A binder for this site on a tetratricopeptide repeat protein faces a mixed chemical problem. The largely helical surface sets aromatic and aliphatic side chains among glutamines, arginines and glutamates, so covering its nonpolar parts also means accommodating polar groups that are costly to take out of water. The binder is a 118-residue nanobody (VHH).

Target sequence: MYQESLKISKELGDRSGIVRTLWQMGQIFQEKGNYKEALRCYHNASAIFYELDLPYKDLAGRLIAALKEEIGDALFDKYYEEVTADE

Starting design: QVQLVQSGGGLVQAGGSLRLSCAASVRSFGLIPVGWYRQAPGKQRELVADIVGSSNTRYADSGKGRFTISRDNAKNTVYLQMNRLKPEDTAVYYCHAVDPAADESEAWGQGTQVTVSS

All structures and binding outcomes here are computed predictions, not measurements. Residues are numbered sequentially along each chain, without an antibody numbering scheme. Each trial is made on and compared with the working design, meaning the best one so far.

Trial 1 is V98M, in the binder's CDR3, and its predicted outcome is essentially no change in affinity. Valine rests against target Y56 and L59, and methionine lies against the same residues. The longer side chain finds no new partner, which may be why it adds nothing. The working design keeps V98.

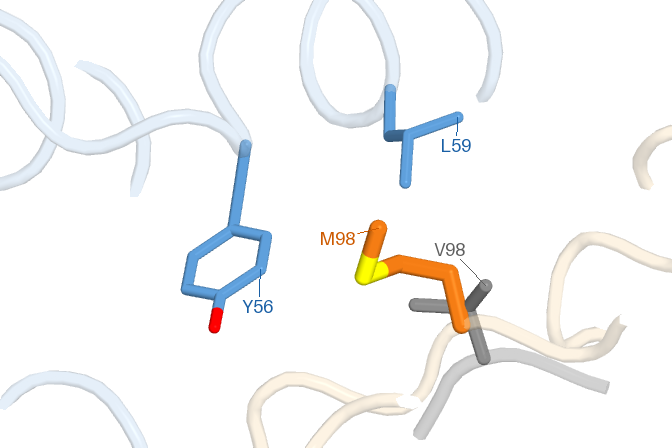
V98M beside target Y56 and L59, with the old side chain in gray, the new one in orange and target residues in blue. Only one of the repeated predictions is pictured each time, with dashes for its possible hydrogen bonds; a bond that most other predictions lack is treated as absent in the text.

In trial 2, S54P in CDR2 is predicted to be of little consequence for binding. Serine has no steady contact with the target, and proline only grazes target Q30 and E70. The position appears too peripheral for this substitution to matter, and S54 stays.

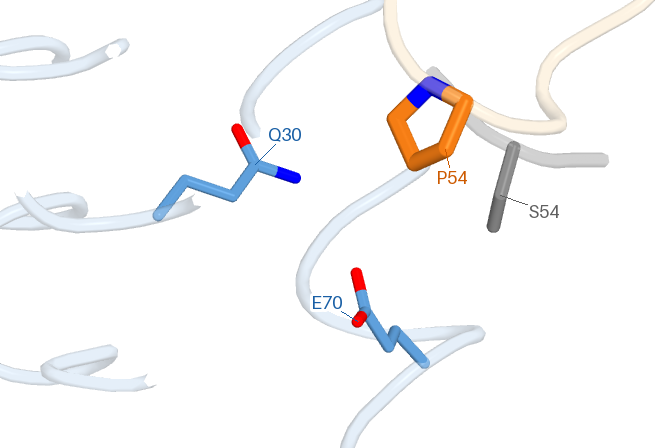
S54P with target Q30 and E70.

Trial 3 makes S105P in CDR3, and the model suggests that this variant probably binds better. Serine both touches target Y56 and hydrogen-bonds to it. Proline keeps the packing without the hydrogen bond, while binder D103 gains a salt bridge to target R20. Because proline restricts the backbone, it may hold the loop in a shape that suits the site. S105P enters the working design.

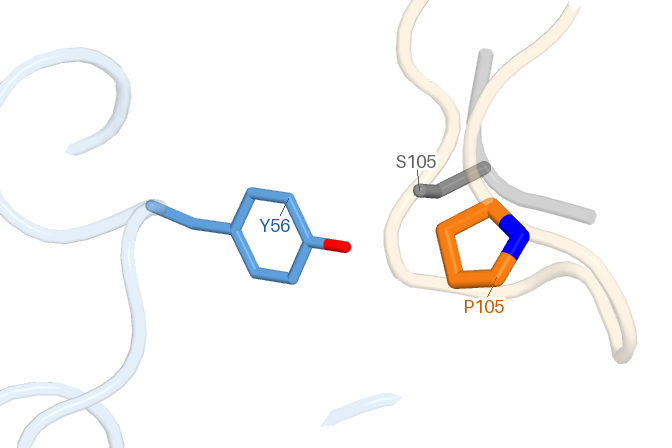
S105P with target Y56.

Trial 4 changes the same position again, P105Y, and the modelled grip on the target is looser than before. Proline sits against target Y56, whereas the tyrosine variant cannot be placed reliably, so its contacts are unknown. Lost backbone restraint and the bulk of the aromatic ring are both plausible causes. P105 is retained.

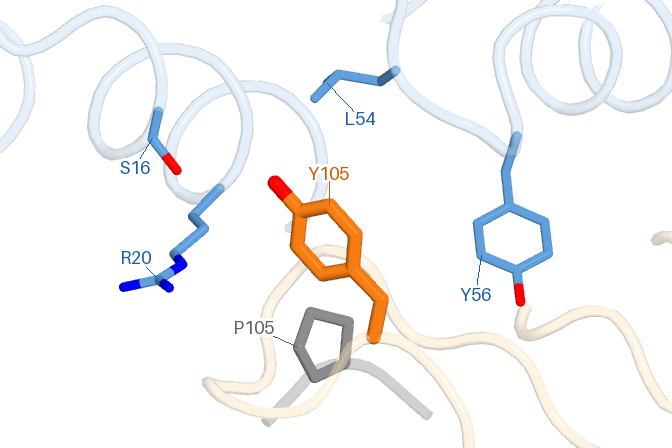
P105Y with target S16, R20, L54 and Y56.

With D50F in CDR2, trial 5, the predicted interaction suffers greatly. Aspartate forms a salt bridge with target R62, and the phenylalanine variant yields no dependable binding arrangement. A likely reading is that the arginine needs a compact, negatively charged partner, which a large neutral ring cannot supply. The working design keeps D50.

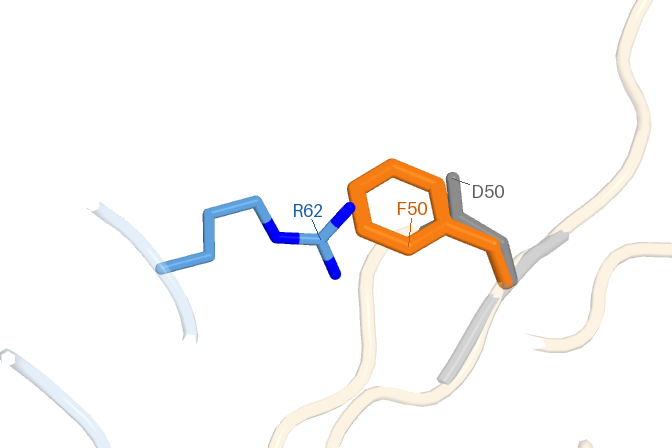
D50F near target R62, with the variant laid onto the earlier design's pose.

Trial 6 is A101D in CDR3, after which the computed affinity is reduced. Alanine fits against target R20 and Q24, but with aspartate the binder's placement becomes uncertain. An acid near an arginine might look attractive, yet a carboxylate needs more room than a methyl group and is costly to bury without well-aligned partners. Either cost could apply here, and A101 stays.

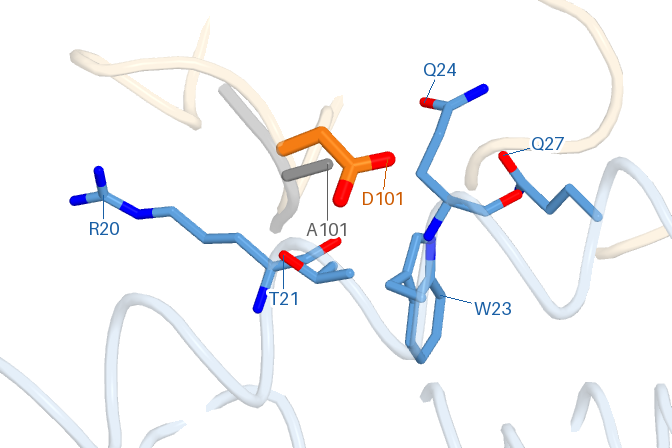
A101D superimposed on the earlier design's pose, with target R20, T21, W23, Q24 and Q27.

Trial 7 is L31G+N56T, in CDR1 and CDR2 respectively, and its predicted outcome is a loss of affinity. Binder L31 lies against target Q27 and Q30, while glycine offers only a backbone hydrogen bond to Q27. Binder N56 hydrogen-bonds to target R62, partly through backbone, while threonine instead touches target A66. The salt bridge from binder D103 to target R20 also disappears. Lost packing and lost polar pairing could each contribute, and the blame cannot be divided. Neither substitution is kept.

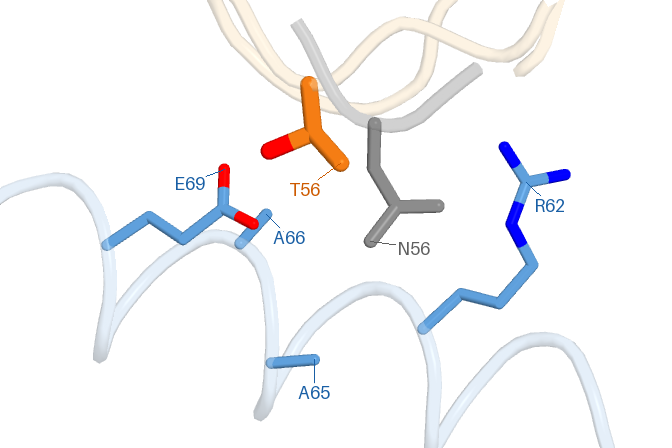
N56T with target R62, A65, A66 and E69.

In trial 8, L31E+D50N is predicted to be very harmful to binding. The leucine that covers target Q27 and Q30 becomes an acid, and the aspartate paired with target R62 becomes a neutral amide. No trustworthy complex emerges. Asparagine is about the size of aspartate, so the result is consistent with a need for charge at binder position 50, although L31E may also be responsible. The working design is unchanged.

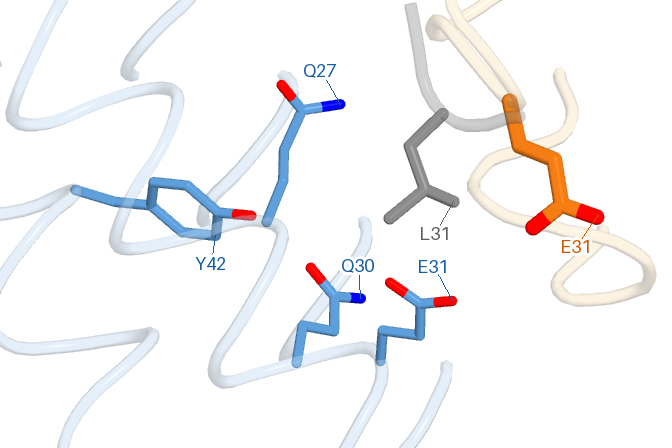
L31E with target Q27, Q30, E31 and Y42.

Trial 9 combines D50W+V98I, and this variant is expected to bind far worse. The original residues supply the salt bridge to target R62 and packing against target Y56 and L59; the variant's position is too uncertain to assign contacts. Since D50F alone is damaging and V98M is tolerated, tryptophan is the likelier cause, but V98I is not tested by itself. Both substitutions are dropped.

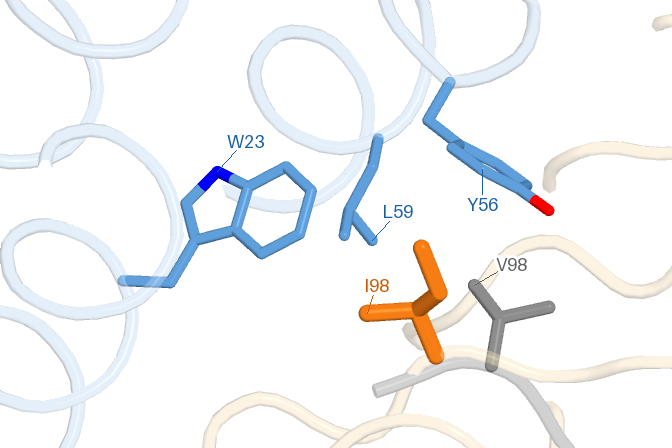
V98I with target W23, Y56 and L59.

Trial 10 makes P100L in CDR3, and the modelled grip is much tighter than before. Proline touches target W23, F49 and Y56. Leucine keeps those aromatic partners and also reaches target A60 and L63, suggesting that it fills a hydrophobic pocket that proline only partly occupies. New contacts form elsewhere too: binder P33 meets target L63, binder D99 hydrogen-bonds to target Q27, and binder E106 hydrogen-bonds to target Y56. P100L joins S105P in the working design.

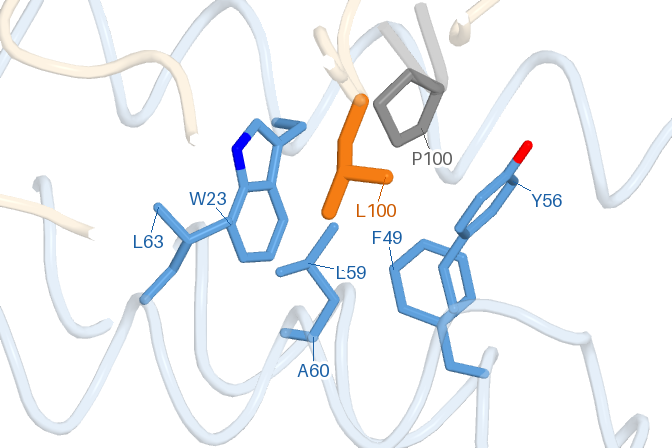
P100L with target W23, F49, Y56, L59, A60 and L63.

With S55K in CDR2, trial 11, the predicted interaction is largely unaffected. Serine hydrogen-bonds to target E69, whereas lysine merely brushes it and forms no salt bridge. Opposite charges do not guarantee a pair, and the original hydrogen bond seems to contribute little, perhaps because water can replace it. S55 stays.

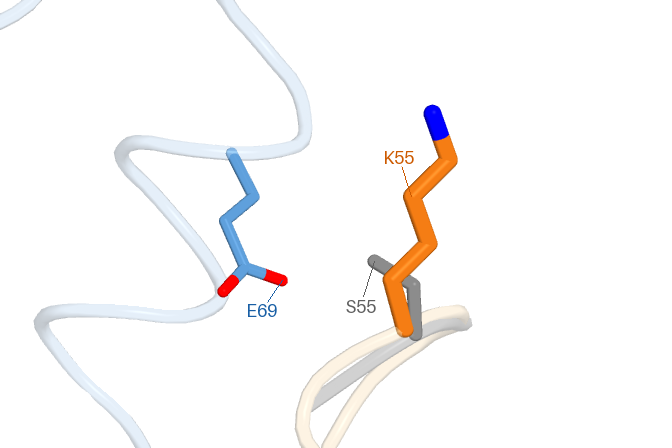
S55K with target E69.

Trial 12 is L100Q, after which the computed affinity is sharply reduced. Leucine contacts target W23, F49, Y56, A60 and L63, but glutamine retains only W23. Binder P33 loses target L63, and binder D99 loses its hydrogen bond to target Q27. New contacts from binder N56 to target A66 and E69 do not compensate. Glutamine is roughly as large as leucine, so the pocket appears to require nonpolar character as well as reach. The working design keeps L100.

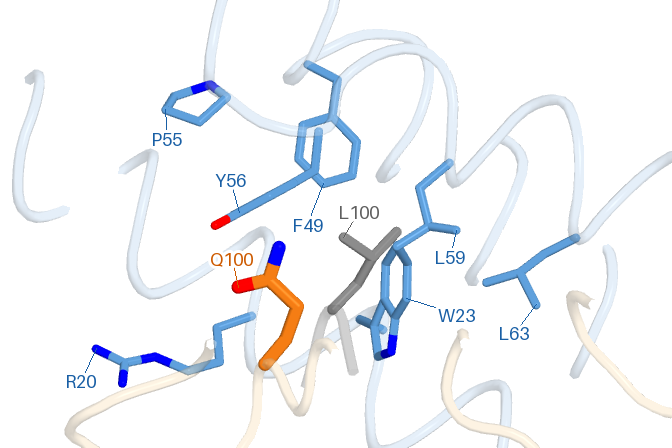
L100Q with target R20, W23, F49, P55, Y56, L59 and L63.

Trial 13 is R58K in CDR2, and its predicted outcome is about the same affinity. Binder R58 places a positive charge close to target R62. Lysine adds some packing against that arginine but carries the same charge, so any repulsion presumably persists. R58 is retained.

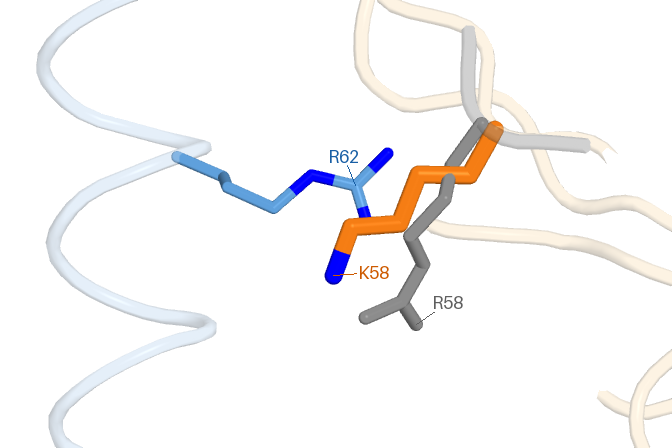
R58K with target R62.

In trial 14, A101V is predicted to do serious harm to binding. Alanine now sits against target W23 and Q24, and valine touches these along with target R20. However, binder L100 loses contact with target A60 and binder D99 loses its hydrogen bond to target Q27, although binder N56 gains one to target E69. The branched side chain may prop the loop away from the pocket. Together with A101D, this points to a size limit, and A101 stays.

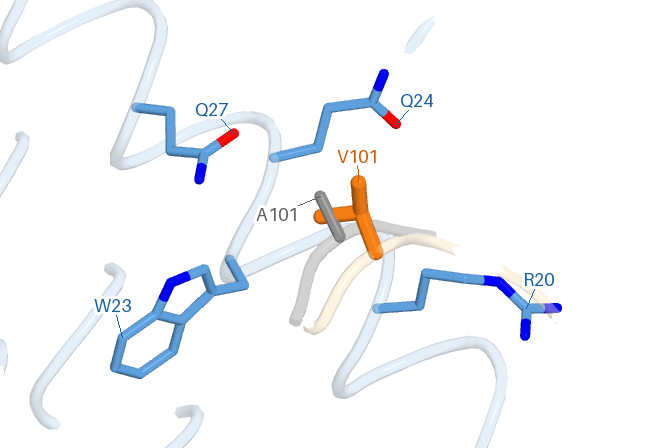
A101V with target R20, W23, Q24 and Q27.

Trial 15 makes R58Q, and by prediction this variant probably binds about equally well. Glutamine removes the positive charge near target R62 and makes only glancing contact with it. With arginine, lysine and glutamine all faring alike, the apparent repulsion seems to cost little. The working design keeps R58.

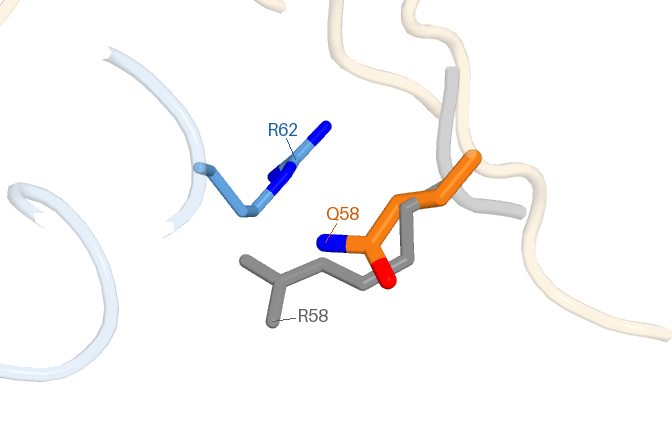
R58Q with target R62.

Trial 16 combines P33L+D103E, in CDR1 and CDR3 respectively, and the modelled grip is tighter than before. Binder P33 touches target L59 and L63, whereas leucine there touches only L59. Binder D103 has a salt bridge to target R20, whereas glutamate simply lies against it. Meanwhile, binder L100 gains contact with target L59. Better seating of that leucine is possible, but the contacts do not clearly explain the gain, and neither substitution can be credited alone. Both are carried forward.

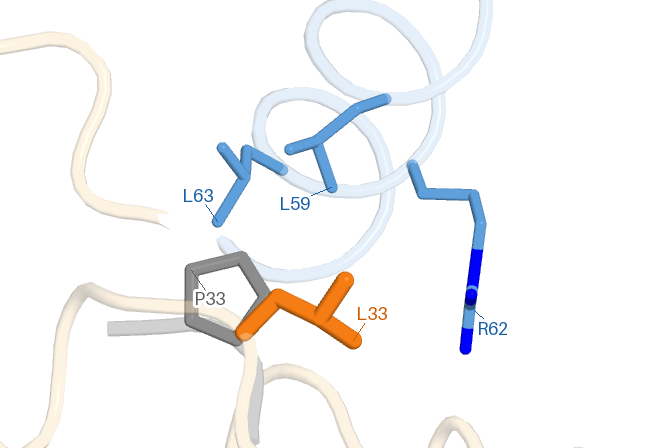
P33L with target L59, R62 and L63.

The best design overall is P33L+P100L+D103E+S105P, which is predicted to bind far better than the starting nanobody and has a confidently modelled interface.

Final design: QVQLVQSGGGLVQAGGSLRLSCAASVRSFGLILVGWYRQAPGKQRELVADIVGSSNTRYADSGKGRFTISRDNAKNTVYLQMNRLKPEDTAVYYCHAVDLAAEEPEAWGQGTQVTVSS

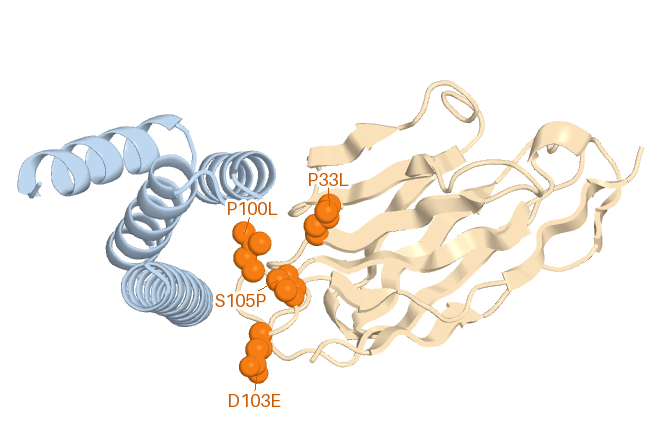
The whole final complex, with the target in pale blue, the binder in pale orange and side chains that differ from the start as orange spheres.

Against this target, the predictions favor a hydrophobic anchor in CDR3 together with a charge pair in CDR2. Binder position 100 does best with a nonpolar side chain of leucine's reach, set among target W23, F49, Y56, L59, A60 and L63. Next to it, the preference is for a small alanine at 101, with proline at 105 lying against target Y56. Binder position 50 favors aspartate opposite target R62, which also hydrogen-bonds with binder N56. Keeping binder L31 and N56 and adopting L33 and E103 are favored too, though only on the evidence of paired substitutions.

The predictions argue against a polar residue at binder position 100, a larger or charged one at 101, tyrosine at 105, and an aromatic ring in place of the acid at 50. The single substitutions tried at binder positions 54, 55, 58 and 98 make little difference, so expected affinity depends far more on filling the pocket, leaving the neighboring loop uncrowded and keeping target R62 paired.